The starting design is a 65-residue minibinder of three helices, set against a largely hydrophobic, helical surface of PhaE, a poly(3-hydroxyalkanoate) polymerase subunit from Marinobacterium.

Target sequence: MADDLLKLMQQWATYLDKQSHEAPGGTPFNWQSPDPTSVSGPQAELISLLTQQSLEFARFAEQIIELIEQQGRQTELSALINHFQDHLRRLTQEWILSRWQLPEQLGALFRTHSFQDDLLLDNPFIHGLKSLLNTPDQLGLQHSLQQQLKSGVDLLIEYEQALRQYSAHYSEINSSATRNFLDSIETADPSINGLGQLHDLWVESYEECYSKAIATLDYRKAHGRISNAVMRLRLFLQQLRNTQLQQLGIPNEAQLSQIHQQLHQQRRELKSLKRELSELTELKEEIEELKRTLGEKNGDKGNNR

Starting design: SIDEIYIKFVEEKVKEKDEIIEKIEKIEDEEKREELKYGAMFLFALLVMQSPDLIKAYLKYKERQ

Here is the predicted structure of the unmutated complex.
Amino acid sequence: MADDLLKLMQQWATYLDKQSHEAPGGTPFNWQSPDPTSVSGPQAELISLLTQQSLEFARFAEQIIELIEQQGRQTELSALINHFQDHLRRLTQEWILSRWQLPEQLGALFRTHSFQDDLLLDNPFIHGLKSLLNTPDQLGLQHSLQQQLKSGVDLLIEYEQALRQYSAHYSEINSSATRNFLDSIETADPSINGLGQLHDLWVESYEECYSKAIATLDYRKAHGRISNAVMRLRLFLQQLRNTQLQQLGIPNEAQLSQIHQQLHQQRRELKSLKRELSELTELKEEIEELKRTLGEKNGDKGNNR
Amino acid sequence: SIDEIYIKFVEEKVKEKDEIIEKIEKIEDEEKREELKYGAMFLFALLVMQSPDLIKAYLKYKERQ
């Protein structure tokens, strides 16, 4: 049981110090977040995925070459395929979590309990919080805090569901790419003996499956959903922080003026972010309506020419 | 100072947590008690978690106690 807040605070401080030294791209803890307008497009994403896979694929390909040379049995091939698929799944999960990380405060709390193999909703902290929020008010929880935390739990649930939906697309890509790769080997010239040739076949298979998946409406919805879920969690934590700052005691007038100035600036930033989110939601709805109209016309090349 | 304000805030929240834990201890179901204690710990961690510098200031304060 985690009954010592001091221990959790020590773990959190350690995590944040470690994060500032291990940020990808060589930046400190305050790494630059992906900008929606950044150059991180499908080609960069594909290259990143293929690069992450390269070492494990090389091992898998060497084992396949040896098995073919020894005319090994189908059961041995199936075992190699299953082992490779397990590694690919883990690497893909790591890649997804690194791109859609929880906000730093939540990440610190959850990194002390691994959730790569488990869902967030199975986390004892989340179960306990939900139970606390469903308990009668005789435990003394303030109504305003209770409502704010209920919203936070809903956002965590949405984050997990969005993550699952997004991850499912990559699970399908991995399965389809492996299937297509193996089909290519079975129909290929017996002269395919090298790691380079096998790697080329894998890249072709993976790129094809990836390109088909990301072109679907379902993938675009999943991508938008996880992006929004992370952004909404960030907004929630900013609002919670602002509430905590408002509860701080104010020992003198100079400190009060500084706090008011900071709160005013943060409120303006939150307003701007909320406005942008509403505009993105409206654009998303308009795009979906336009896509439905274009889908009904199927093959209509009629722009305003 | 900002450190002193934060330390007083955390001490106040720890007191509130202890009051909630005391009420939870009166519940007969052991599994429910444990579940609620995890929830209370998580709640108060979220309320007091701030910058690493502020957390280190509080941890240093507690070492001197």

The binder's second helix runs through the middle of the site, with F42 among the target's L106, L109, F110, F125, I126 and L129. Its first helix reaches the target's L139, Q244 and L248, and its third lies along the target's N-terminal helix. All structures and binding outcomes here are computed by a model, not measured. Each variant makes changes to the binder and is compared with its parent, the best design up to that point.

Problem: What do E12S in the first helix and Y38R in the second do together?

Solution: Predicted affinity is about the same, so the parent stays. Position 12 has no lasting contact with the target in either form. R38 still lies against the target's P124 and F125, though it lacks tyrosine's contact with target M1. The long arginine stem can probably stand in for much of the ring.

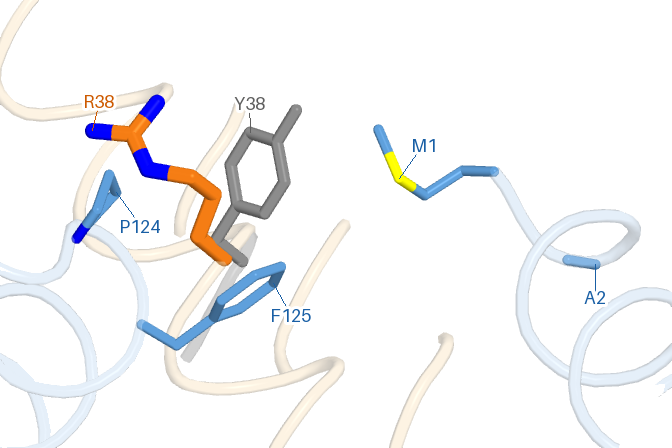
Y38R beside target M1, P124 and F125, with the old side chain in gray, the new one in orange and target residues in blue. Here and below, any dashes link polar atoms that lie close in one sampled model; the text counts only contacts that most of the models share.

Problem: Does shortening a first-helix side chain with I20V matter?

Solution: The change is computed to be neutral and is not kept. Isoleucine only grazes the target's L139, whereas valine rests against it. Meanwhile the binder's F42 loses contact with target I126, so these small adjustments may cancel.

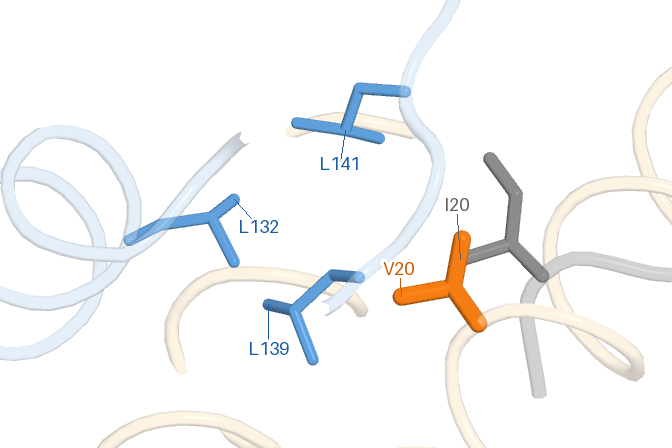
I20V near target L132, L139 and L141.

Problem: How does the design fare with L46R in the second helix and L59H in the third?

Solution: There is a large predicted loss, and the pair is dropped. In the parent, L46 touches target L106, and L59 meets target L6, M9 and Q10. The variant cannot be placed reliably, so its contacts are unknown. Burying arginine's charge among leucines is a likely cost, but the histidine may also contribute.

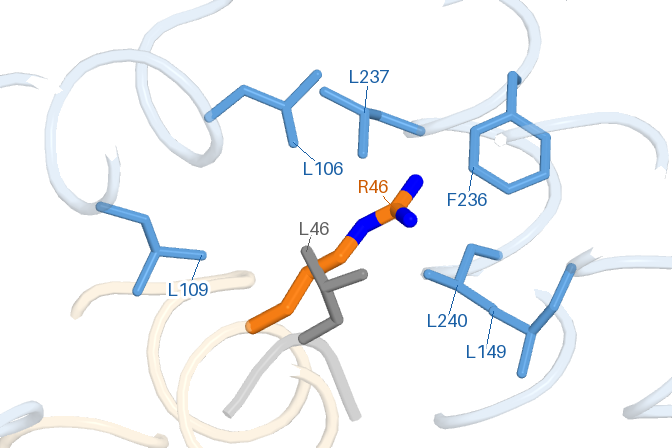
L46R, laid onto the parent's pose, among target L106, L109, L149, L237 and L240.

Problem: What follows from G39H in the second helix with I55Y in the third?

Solution: This is a far poorer predicted binder, and the parent stands. The binder's G39 sits just within reach of target F125, G128, L129 and L132, while its I55 fits against target M9 and W12. No dependable arrangement emerges for the variant. Both changes add bulk, and a ring where glycine had no side chain could hold the helices apart, though neither change is tested alone.

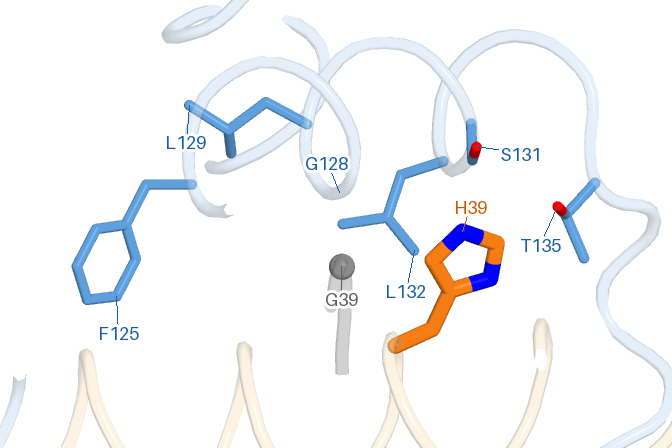
G39H facing target F125, G128, L129 and L132.

Problem: Suppose the second helix takes L36F, K37S, Y38F and F42Y at once. Which way does the prediction go?

Solution: Predicted affinity is lower, and none is kept. F36 and F38 retain their predecessors' partners, and S37 picks up target M1. Y42, however, no longer reaches target L106 or F110, and the binder's M41 gives up target D4 and L8 while gaining M1. A hydroxyl may be unwelcome in the oily pocket around position 42, but the changes cannot be separated.

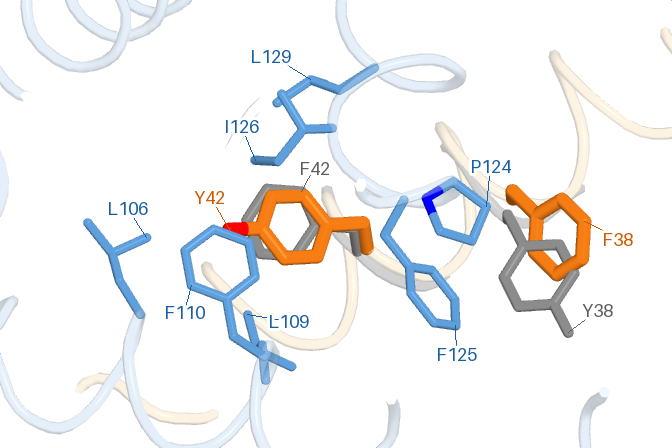
F42Y and Y38F with target L106, L109, F110, P124 and F125.

Problem: What is the effect of I55L, which moves a side-chain branch in the third helix?

Solution: It brings a predicted gain, and this variant becomes the parent. Leucine keeps the contacts with target M9 and W12 and adds target A13, although the binder's M41 lets go of target D4. Since the size is unchanged, the benefit plausibly comes from shape, or from leucine's greater preference for helices.

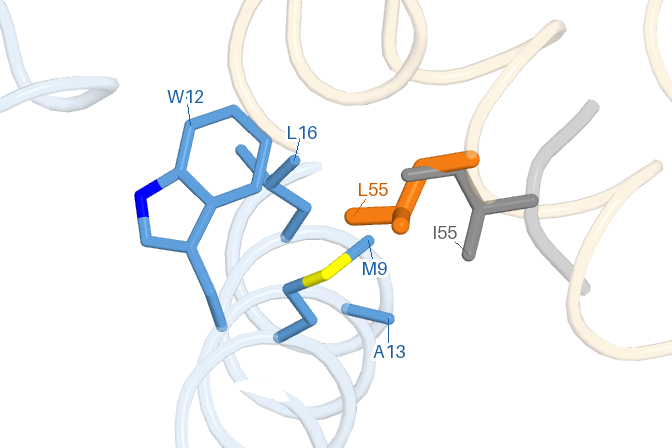
I55L against target M9, W12, A13 and L16.

Problem: How do L36F and F42K, both in the second helix, compare with this parent?

Solution: They are computed to be strongly unfavorable and are discarded. The parent's L36 touches target S131 and L132, and its F42 nestles among target L106, L109, F125, I126 and L129. The variant's placement is too uncertain to read. Lysine is the likelier culprit, since it would bring a charge into a pocket with nothing to balance it.

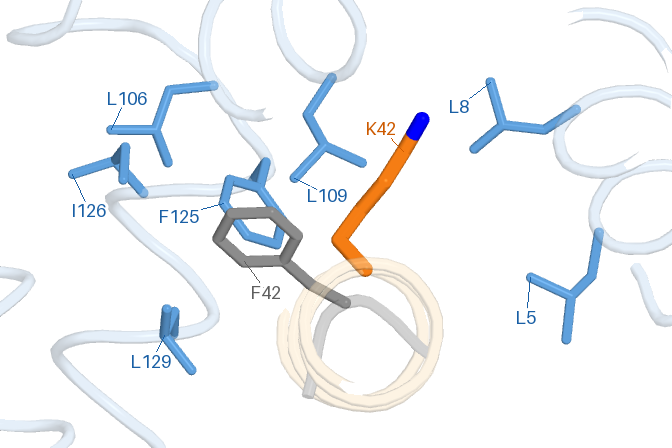
F42K amid target L106, L109, F125, I126 and L129.

Problem: What happens when Y6I replaces a ring near the start of the first helix?

Solution: Predicted affinity hardly moves, and the parent is retained. Tyrosine leans on target F29 and I250, whereas isoleucine finds no steady partner. Elsewhere the binder's K37 gains target M1. The tyrosine's contacts seem to be worth little in this setting.

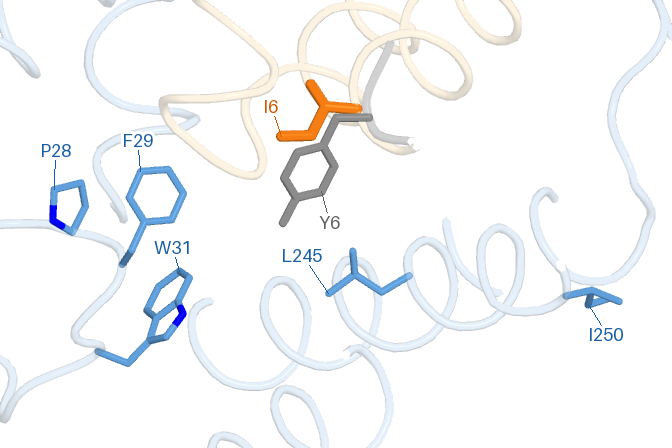
Y6I near target F29, W31, L245 and I250.

Problem: Does M49L, late in the second helix, alter the prediction?

Solution: The variant is about level by the score, so methionine stays. Leucine holds on to target W12 and Q105 but misses target M9. A shorter hydrophobic side chain apparently serves about as well here.

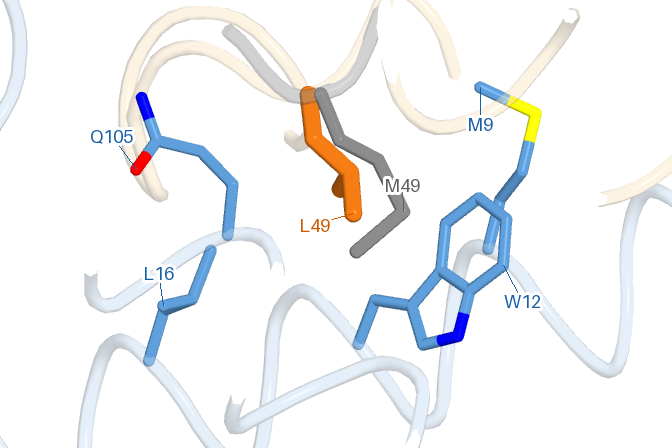
M49L beside target M9, W12, L16 and Q105.

Problem: What comes of Y6F, L43V, Q50N and D53F, spread over all three helices?

Solution: Predicted affinity is higher, and all four pass into the new parent. Q50 simply rested on target R241. N50 hydrogen-bonds to target Q105 and to the backbone of target L237, and its own backbone bonds to R241. D53 had no regular partner, while F53 reaches target E253, L256 and H260.

F6 exchanges target F29 for L248 and keeps I250, and V43 keeps target L149 but leaves L145. The binder's K13 also gains a hydrogen bond to target Q247. The new polar bonds and the surface covered by F53 are attractive explanations, but no single change can claim the gain.

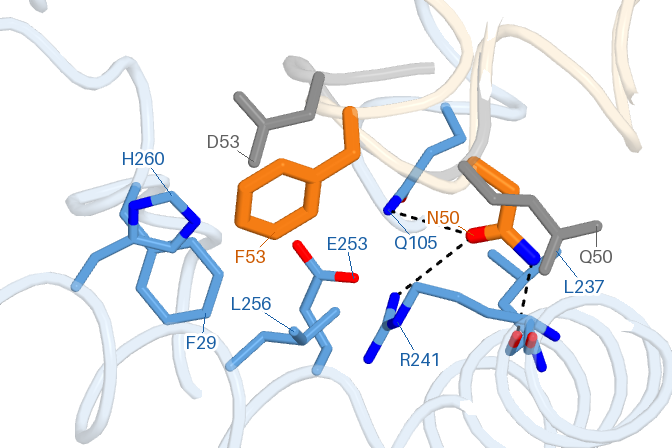
Q50N and D53F with target Q105, L237, R241, E253, L256 and H260.

Problem: How does the second helix respond to G39V, F44R, L47N and V48N?

Solution: The variant is far inferior by the score and is set aside. In the parent, F44 and V48 both touch target M9, L47 meets target L145, L240 and Q244, and G39 lies close to the target helix bearing G128. The variant has no trustworthy pose. Three hydrophobic side chains turn polar or charged while valine fills the space beside glycine, and any of these could disrupt the fit.

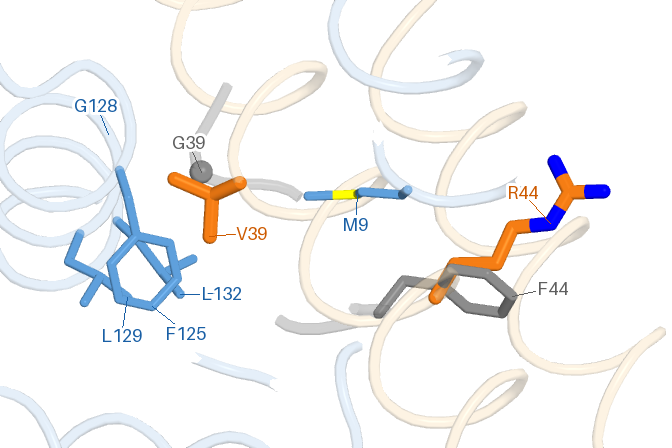
G39V and F44R near target M9, F125, G128, L129 and L132.

Problem: What does I20L do in the first helix?

Solution: It makes no appreciable difference to predicted affinity and is not adopted. The side chain switches from target L141 to target L132 and L139, while contacts elsewhere lapse, including a hydrogen bond from binder S51 to target E253. As the valine variant also suggests, this position seems to accept several aliphatic shapes.

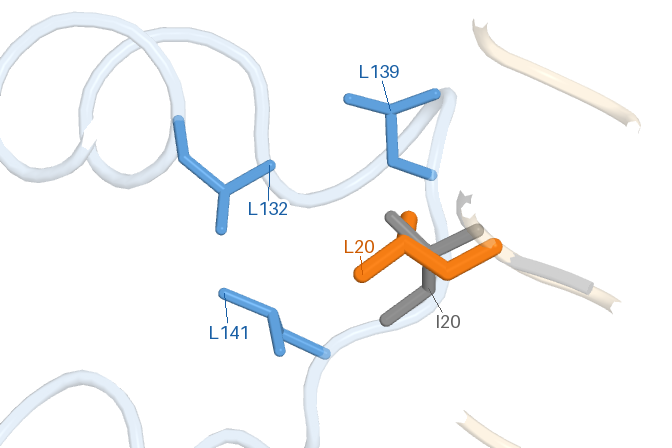
I20L among target L132, L139 and L141.

Problem: What if Y38R is paired with M41Y, a turn further along the second helix?

Solution: The result is a better predicted binder, which becomes the parent. R38 keeps the tyrosine's partners, target M1, P124 and F125. Y41 stays on target L5 and trades target A2 for M1. Further along, binder L46 gains target L240, and the backbone of binder M49 hydrogen-bonds to target W12, though some other contacts fade. Y38R was neutral alongside E12S, which hints at a role for Y41, but that parent was different and the credit stays with the pair.

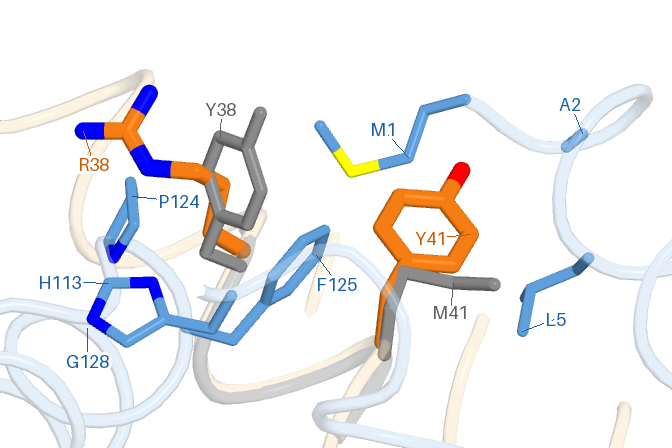
Y38R and M41Y beside target M1, A2, L5, P124 and F125.

Problem: What is the outcome of placing L55E and Y58D on the third helix?

Solution: The pair gives a predicted loss and is not carried forward. L55 lay against target M9, W12 and A13, and Y58 against target M9. Neither acidic replacement holds a contact, and the binder shifts, bringing its first helix onto target M1 and L5. Carboxylates probably prefer water to this nonpolar strip.

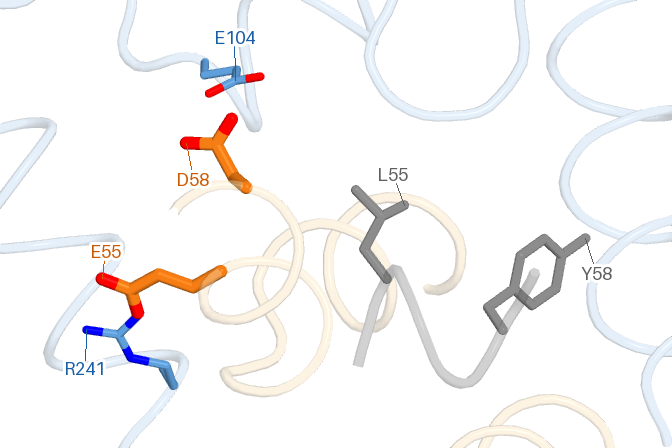
L55E and Y58D, with the parent laid onto the new pose and target E104 and R241 drawn.

Problem: How does L46M fare in the middle of the second helix?

Solution: It is computed to be unfavorable, so leucine remains. Methionine keeps target L109 but touches target L106 in place of L240, and the backbone bond from binder M49 to target W12 disappears. Hydrophobicity alone seems insufficient, and leucine's compact branch may fit this space better than a flexible chain.

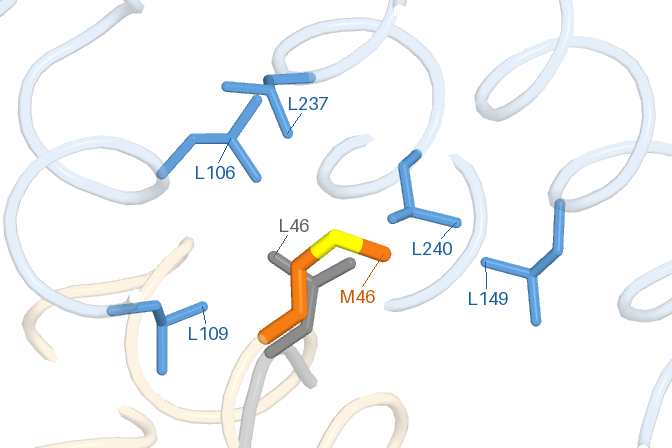
L46M between target L106, L109, L237 and L240.

Problem: And what of L47Y, one residue along?

Solution: Predicted affinity is lower, and the parent is unchanged. Tyrosine stays against target Q244, bonds to it through the backbone and hydrogen-bonds to target Q247, but it abandons target L145 and L240. Binder K13 loses its own bond to Q247, and binder N50 its backbone bond to target R241. The new polar contacts apparently do not repay those losses.

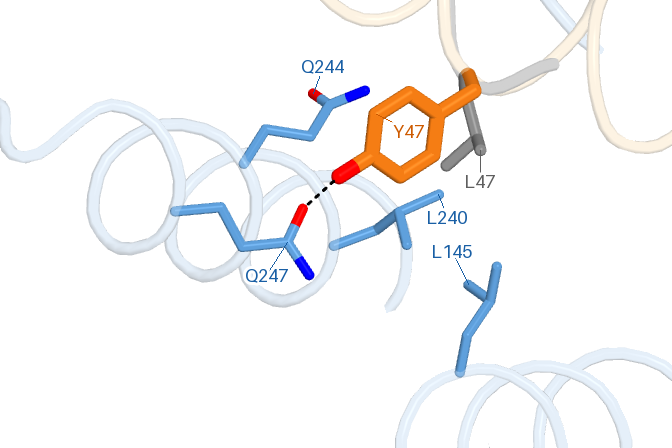
L47Y with target L145, L240, Q244 and Q247.

The best design overall carries Y6F, Y38R, M41Y, L43V, Q50N, D53F and I55L. It is a far better predicted binder than the start, and its interface is modelled with confidence.

Final design: SIDEIFIKFVEEKVKEKDEIIEKIEKIEDEEKREELKRGAYFVFALLVMNSPFLLKAYLKYKERQ

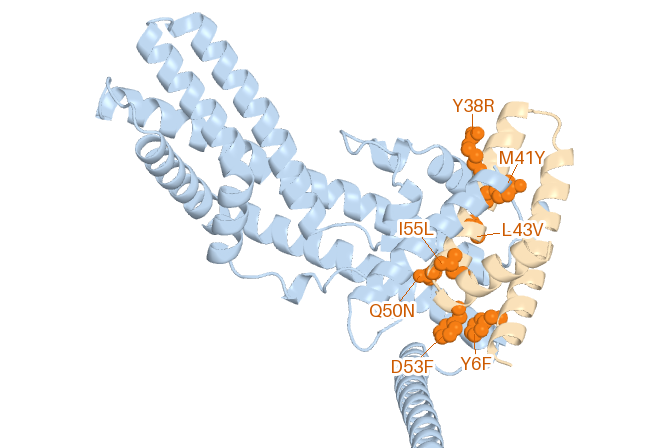
The final complex, with the target in pale blue, the binder in pale orange and side chains that differ from the start as orange spheres.

Against this target, the predictions favor a hydrophobic central helix with closely fitted side chains. That means phenylalanine at binder position 42 for the pocket around target L109, F125 and L129, and leucines at 46 and 47 for target L109, L145 and L240. The third helix does best with leucine at 55, facing target M9, W12 and A13.

Around that core, the favored features arrive in groups. One combines a hydrogen-bonding asparagine at binder position 50 with phenylalanines at 6 and 53 and valine at 43. The other pairs arginine at 38 with tyrosine at 41. Binder positions 20 and 49 tolerate the similar hydrophobic residues tried.

The predictions argue against methionine at binder position 46 and tyrosine at 47. With less certainty, because these changes came in combination, they also discourage replacing glycine at 39, adding a hydroxyl or charge at 42, and putting charged or strongly polar side chains at 44, 46, 47, 48, 55 or 58.